# Side-chain swaps in a nanobody against a Burkholderiales cyclic nucleotide-binding domain-containing protein

Target sequence: MSSSIQDLCRAVAQNTSYDAFVPAFNAQQWETFAGYLQPYDLNAGQVLIDQGANDRTLFFIERGALSVHLIGSQGQMRLAILNPGSVVGEGSFFSRLPRSANVVATGAARVWRLTAIRFAEMSNRQPALALELTMALGAVIAKRMVNKPKRVAVT

Starting nanobody: QLQLVETGGGLVKPGGSLRLSCVVSGFTESDALMAWVRQAPGKELEWVSSILTLDGSSYYEDSVKGRFTISTDNAKNTLYLQMSSLKPEDTAVYYCARYEFGKKLKSYWGQGTQVTVSS

Co-folded model of the target and the binder:
Amino acid sequence: MSSSIQDLCRAVAQNTSYDAFVPAFNAQQWETFAGYLQPYDLNAGQVLIDQGANDRTLFFIERGALSVHLIGSQGQMRLAILNPGSVVGEGSFFSRLPRSANVVATGAARVWRLTAIRFAEMSNRQPALALELTMALGAVIAKRMVNKPKRVAVT
Amino acid sequence: QLQLVETGGGLVKPGGSLRLSCVVSGFTESDALMAWVRQAPGKELEWVSSILTLDGSSYYEDSVKGRFTISTDNAKNTLYLQMSSLKPEDTAVYYCARYEFGKKLKSYWGQGTQVTVSS
């Protein structure tokens, strides 16, 4: 395992959030997974995901925190803060719909990028790894759905 | 018009303390990211610390963690950076920055205040 991917692996292992990304990867699988990722450094205030964009890239947070903002007709609303070991961009990655929110770095941060093209390549060459990744992402999505505030239509 | 004005810089000996202030005026959004960013002579801009104004969540560059404290006083529209255990490598011009979250991120910068840490 490269020293760079070891830092992401550590962040994932240390993430205790309810919606934590918890892949069932052994050390070899982490090293193989790293080959499909690209590390990317962010500055404070830098936009990682633009609301309305059509890209389908996943990001895994190694270091720093990201702030998630919905931009609506009445201004902006902060939806979440995502900490190291979290995944972001999962909605558009699976749904193929435009990005639903802005994601902005709150300080210096480091993420690992997985494009849809590289995921397809991984799925063809490493199907067991892609399945484990997909199951871990499905768990994140399921937990994020359960944690959403209940909507009550009262007029 | 949104404006940021930094004060509190100066000359201090190693191990000393300073408190920087940044007075913010003309903003309309209550939820923003405020930051301190520094530039040493001949070097690139380096992020130091940030705070989310809505809930006070604070973030620090590793080299200043435990020595610097970022805070806000919302009644005075002022951002602070309390610097302690200052080192010669902290010598820089310190800028206050405000990032407002909109359809396009907007950033606003002050003119900076000089901090010099020297024997």

The site on this cyclic nucleotide-binding domain-containing protein combined strands, carrying His69, Ile71, Gln76, Arg78, Ile81, Asn102 and Val104, with loops, carrying Ala44, Gly45, Val47, Ala65 and Thr106 to Ala108. Residues are numbered sequentially along each chain, without an antibody numbering scheme.

In the starting nanobody, framework residue Trp47 lay against target Ala44, Gly107 and Ala108. CDR1 reached target Gln76 and Thr106, CDR2 met Ala65, Arg78, Ile81 and Thr106, and CDR3 stretched from the Gly45 loop across the strands. All structures here were predicted, and every effect on binding was computed from a model's assessment of the interface, not measured.

## 1. L33F + D55W + L105S

L33F + D55W + L105S was expected to hurt binding badly, so the starting sequence remained the best design so far. Binder Leu33 had rested on target Thr106, binder Asp55 had formed a salt bridge with target Arg78, and binder Leu105 had covered target Gly45 and Val47. The variant could not be placed reliably on the target. Added bulk, a lost charge pair and reduced nonpolar contact were all plausible causes, but they could not be separated.

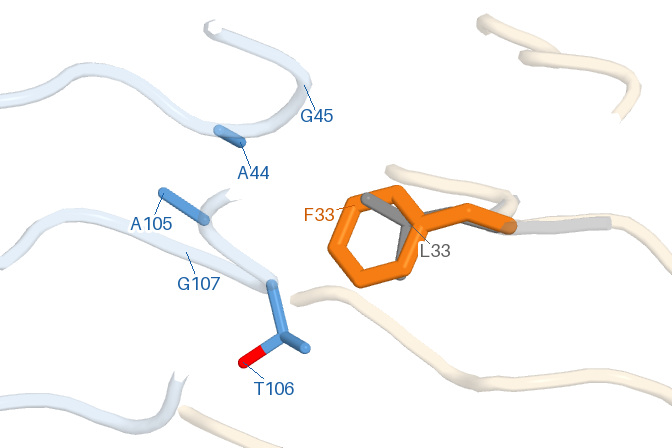
L33F laid onto the earlier design's pose, with the old side chain in gray, the new one in orange and target residues, including Ala105, Thr106 and Gly107, in blue. Here and below, any dashes link polar atoms that lie close in one sampled model; the discussion ignores those that don't recur across predictions.

## 2. K103R

K103R was expected to hurt and was not kept. Binder Lys103 had leaned on target Ile71, a nonpolar contact that presumably used its hydrocarbon stem. Arginine preserves the charge but ends in a broad, flat group that may have fitted less well. With the variant's pose uncertain, the contacts offered no firm explanation.

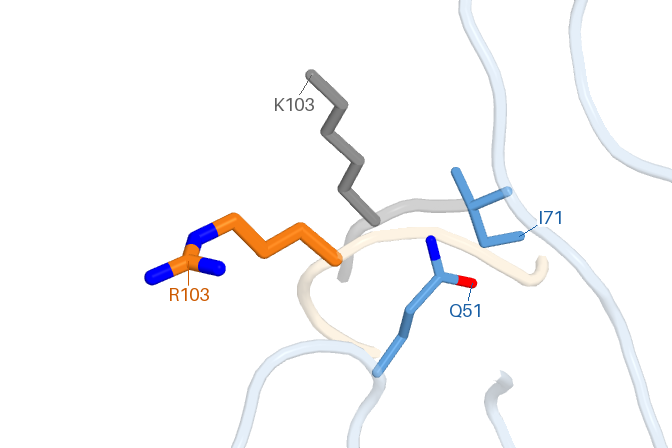
K103R, shown with target Gln51 and Ile71.

## 3. E29F + S57E + Y99F

Together, E29F + S57E + Y99F were expected to hurt severely, and all were dropped. Binder Glu29 and Ser57 had only grazed target Gln76 and Ile81, respectively, while binder Tyr99 had sat against target Gly45. No dependable pose emerged. A charge beside the nonpolar target Ile81 may have been costly, as may the loss of the tyrosine hydroxyl, but neither change was isolated.

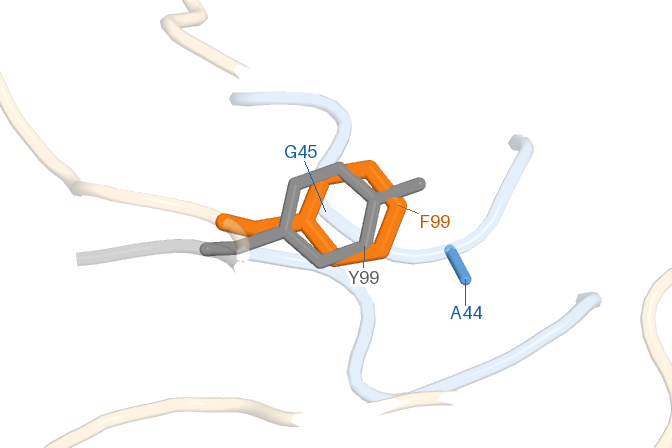
Y99F beside target Ala44 and Gly45.

## 4. Y59M

The single swap Y59M was expected to hurt a great deal, so the tyrosine stayed. Binder Tyr59 had lain across target Ala65 and Thr106, whereas the methionine variant had no clear placement. A rigid, flat ring probably covered these small residues better than a narrow, flexible chain could.

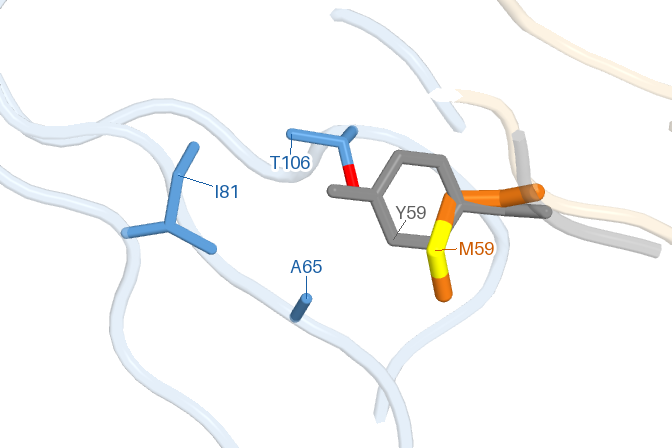
Y59M with target Ala65, Ile81 and Thr106.

## 5. S50V

S50V was expected to hurt sharply and was discarded. Binder Ser50 had made a hydrogen bond to the backbone of target Thr106. Valine has no hydroxyl and is branched, so it likely removed the bond while crowding a polar backbone group. The variant's own pose was too uncertain to confirm this.

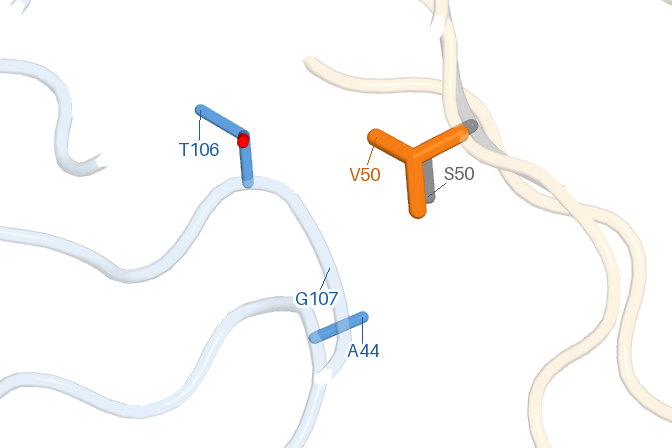
S50V laid onto the earlier design's pose, near target Ala44, Thr106 and Gly107.

## 6. F101S

F101S was also expected to hurt greatly, leaving the best design so far unchanged. The ring of binder Phe101 had touched target His69, Gln76 and Val104, spanning several strands. Serine is small and polar, and probably left that surface uncovered, although no trustworthy arrangement of the complex was obtained.

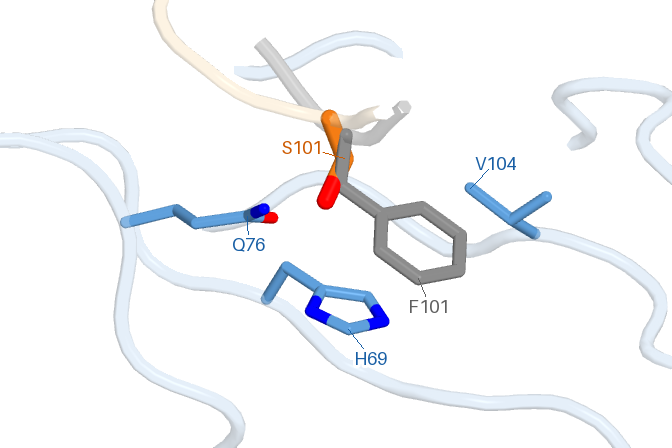
F101S laid onto the earlier design's pose, with target His69, Gln76 and Val104.

## 7. S57M + Y59L + G102Y

The combination S57M + Y59L + G102Y was expected to hurt and was set aside. Binder Ser57 had brushed target Ile81, binder Tyr59 had covered target Ala65 and Thr106, and the backbone of binder Gly102 had hydrogen-bonded to target Asn102. The new contacts could not be read with confidence. Losing the ring at position 59 was a reasonable suspect given Y59M, but the other swaps may have pushed in either direction.

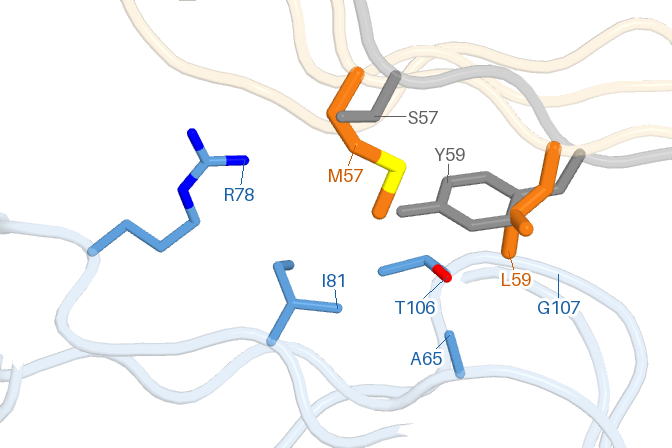
Y59L and S57M, with target Ala65, Arg78, Ile81 and Thr106.

## 8. S57F

S57F was expected to help greatly, and this variant became the best design so far. Where serine had scarcely reached target Ile81, binder Phe57 settled against it. Covering a branched hydrocarbon side chain with an aromatic ring buries nonpolar surface, which probably accounted for much of the gain.

Other contacts shifted too. Binder Leu52 gained contact with target Arg78, and binder Tyr99 formed a hydrogen bond to the backbone of target Ala44. The backbone of binder Asp31 lost its hydrogen bond to target Gln76.

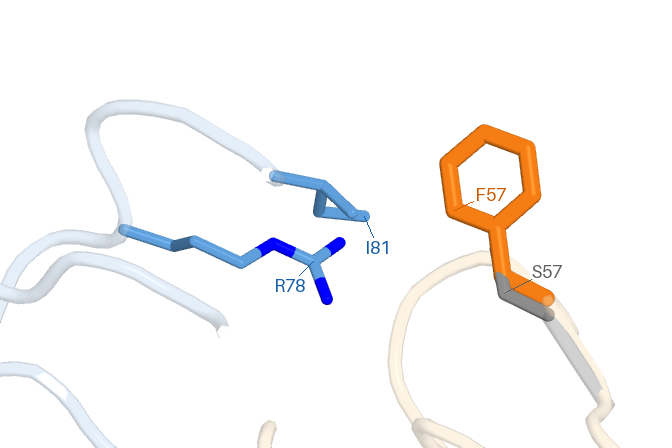
S57F next to target Arg78 and Ile81.

## 9. F101Y

Added to the S57F design, F101Y was expected to hurt badly and was not carried forward. Binder Tyr101 still met target His69 and Val104 but lacked the phenylalanine's contact with Gln76, and binder Leu105 lost a contact with target Val104. The extra hydroxyl may have been hard to accommodate, nudging the ring and its loop aside. Along with F101S, this suggested a need for both bulk and nonpolar character.

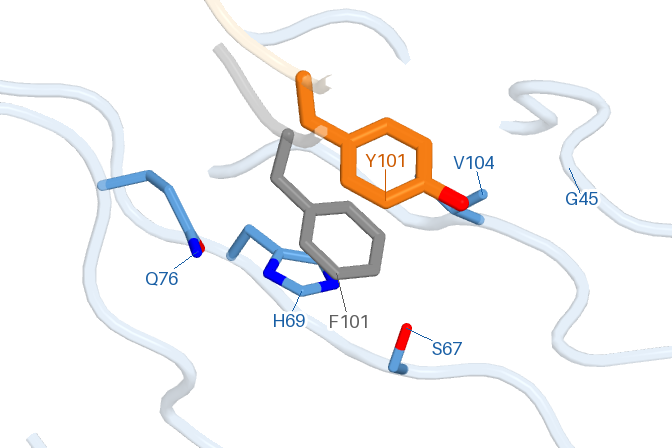
F101Y among target Gly45, Ser67, His69, Gln76 and Val104.

## 10. D31E

D31E was expected to hurt severely, so the aspartate was retained. In the best design so far, binder Asp31 had made only glancing contact with target His69, Gln76 and Arg78, and the glutamate variant could not be positioned with certainty. The longer side chain may have lacked room, but such light contacts did not explain so large an effect.

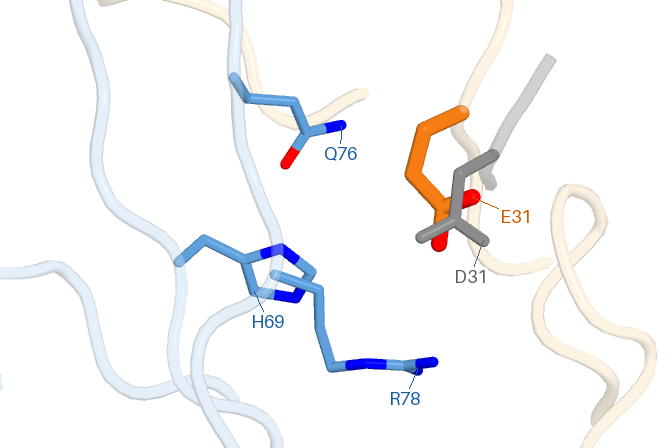
D31E near target His69, Gln76 and Arg78.

## 11. Y99V + F101Y + K103M

Y99V + F101Y + K103M was expected to hurt heavily and went no further. Binder Tyr99 had lain on target Ala44 and Gly45 and hydrogen-bonded to the Ala44 backbone, a bond no valine side chain can make. Binder Phe101 had covered target His69, Gln76 and Val104, while binder Lys103 had by then only skimmed target Ile71 and Asn102. The variant gave no reliable pose. Since F101Y alone had been strongly unfavorable, the cost of the other swaps remained unknown.

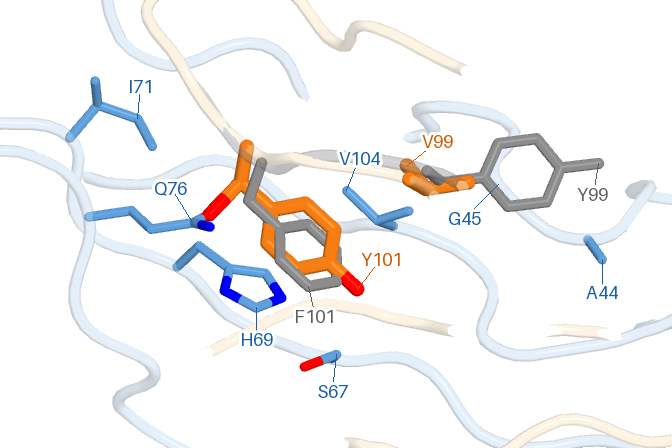
F101Y and Y99V, with target residues including Ala44, Gly45, His69, Gln76 and Val104.

## 12. D55Y

On its own, D55Y was expected to hurt greatly and was rejected. Binder Asp55 had paired with target Arg78, and the tyrosine variant's placement was unresolved. Aromatic rings can stack on arginine, but here a ring apparently could not stand in for the salt bridge. The earlier variant containing D55W was consistent with that reading.

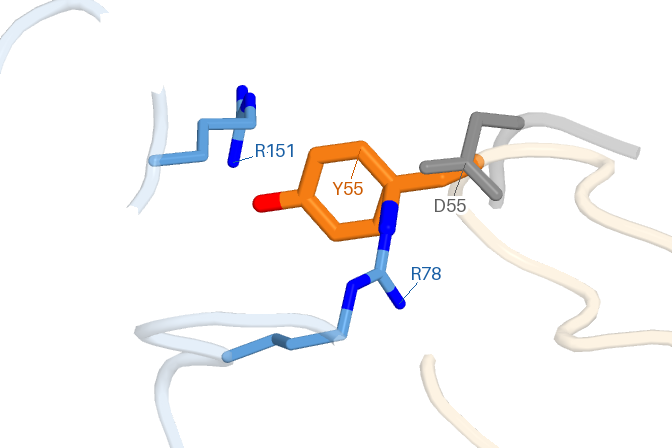
D55Y with target Arg78 and Arg151.

## 13. E29F + L54I + F57E

E29F + L54I + F57E was expected to hurt badly, and the S57F variant remained the best design so far. Binder positions 29 and 54 had no lasting contact with the target before or after. Binder Glu57 gave up the phenylalanine's hold on target Ile81, while binder Leu52 and Leu105 lost contact with target Arg78 and Val104, respectively. F57E was the likeliest cause, since a carboxylate is a poor partner for isoleucine, though it was not tested alone.

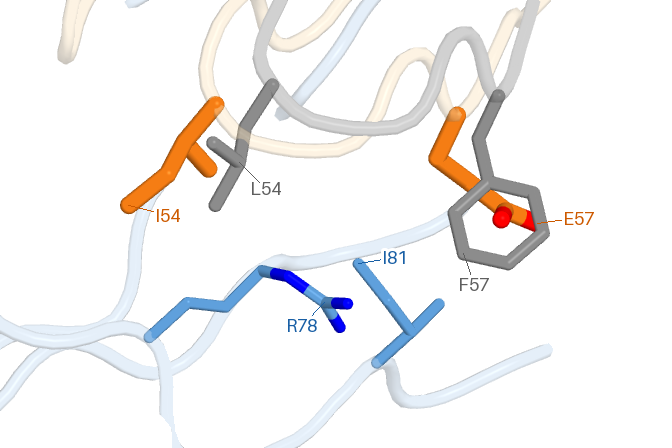
F57E and L54I, with target Arg78 and Ile81.

## 14. S30D + L52W + G102V

S30D + L52W + G102V was expected to help, and all three swaps joined S57F in the best design so far. Binder Leu52 had rested on target Arg78, whereas Trp52 spread over target Ser67, His69 and Val104. Binder Val102 traded the glycine's backbone hydrogen bond to target Asn102 for contact with target Gly75 and Gln76. Binder position 30 made no consistent contact with either side chain.

Nearby, binder Phe101 left target His69 and Gln76 and picked up Gly45, and binder Leu105 lost target Val104. Binder Asp31 gained a hydrogen bond to target Gln76, and binder Phe57 extended its contact to target Arg78. The broad indole may have covered the strands more fully, taking over part of the role of binder Phe101, but no single swap could be credited.

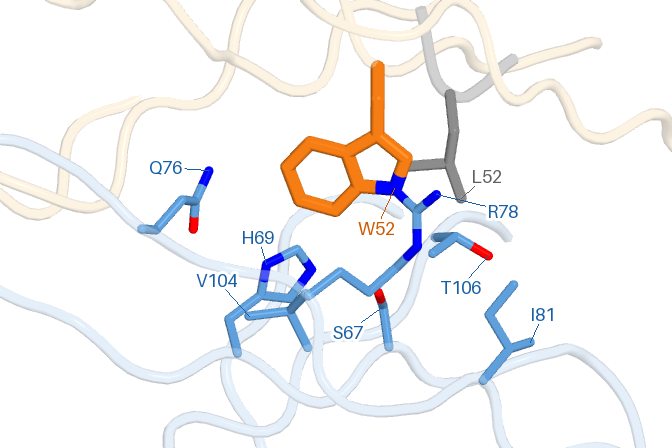
L52W with target residues including Ser67, His69, Arg78 and Val104.

## 15. Y99H

Y99H was expected to help and was kept. Like the tyrosine, binder His99 lay against target Ala44 and Gly45 and hydrogen-bonded to the Ala44 backbone. A smaller ring with its own hydrogen-bonding nitrogens may have suited this loop more comfortably, but the unchanged contacts did not explain the gain.

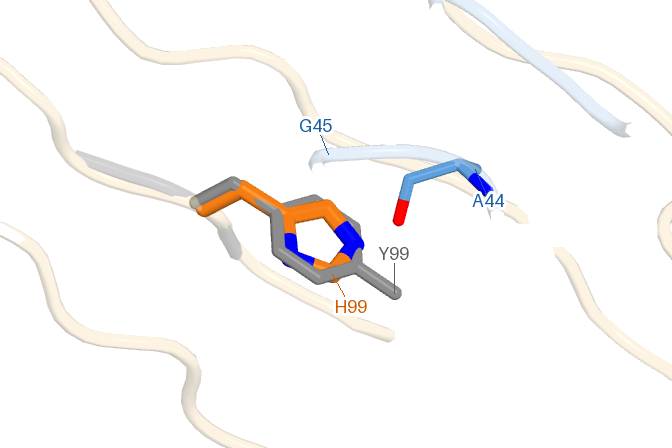
Y99H beside target Ala44 and Gly45.

## The best design and what the target favored

The best design overall carried S30D + L52W + S57F + Y99H + G102V. Its interface was modelled with confidence, and it was predicted to bind far better than the starting nanobody.

Final nanobody: QLQLVETGGGLVKPGGSLRLSCVVSGFTEDDALMAWVRQAPGKELEWVSSIWTLDGFSYYEDSVKGRFTISTDNAKNTLYLQMSSLKPEDTAVYYCARHEFVKKLKSYWGQGTQVTVSS

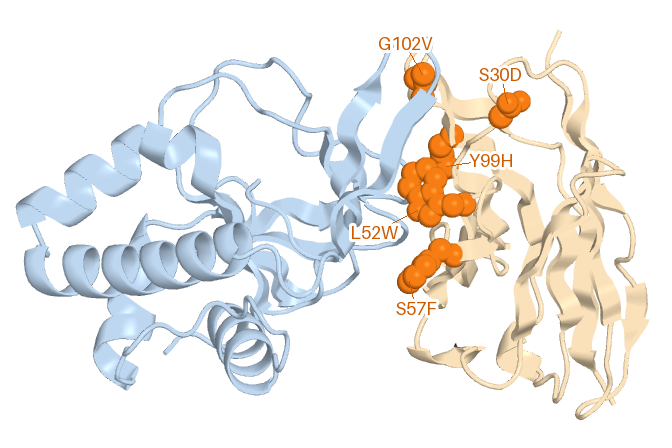
The whole final complex, with the target in pale blue, the binder in pale orange and the side chains that differ from the start as orange spheres.

Over the target's strands, the predictions favored large, mostly nonpolar rings. The clearest cases were binder Phe57, on target Arg78 and Ile81, and binder Phe101, which ended on target Val104 and the loop residues Gly45 and Val47. Binder Trp52 and Val102 added strand coverage, though they were supported only as part of a combined change.

Against the target's loops, the predictions favored tyrosine at binder position 59, a small hydroxyl side chain at 50 for the target Thr106 backbone, and a hydrogen-bonding ring at 99, preferably histidine, for the target Ala44 backbone. Binder Leu33, Trp47 and Leu105 supplied further nonpolar contact but were never varied alone. Aspartate was preferred at binder position 55, opposite target Arg78, and at 31, beside target Gln76.

The predictions argued against replacing the salt bridge with an aromatic ring, putting valine at binder position 50, removing the ring at 59, or using serine or tyrosine at 101. Glutamate at 57 appeared only in strongly unfavorable combinations. Even swaps that preserved charge, D31E and K103R, were expected to hurt, so chemical similarity alone was a poor guide at this site.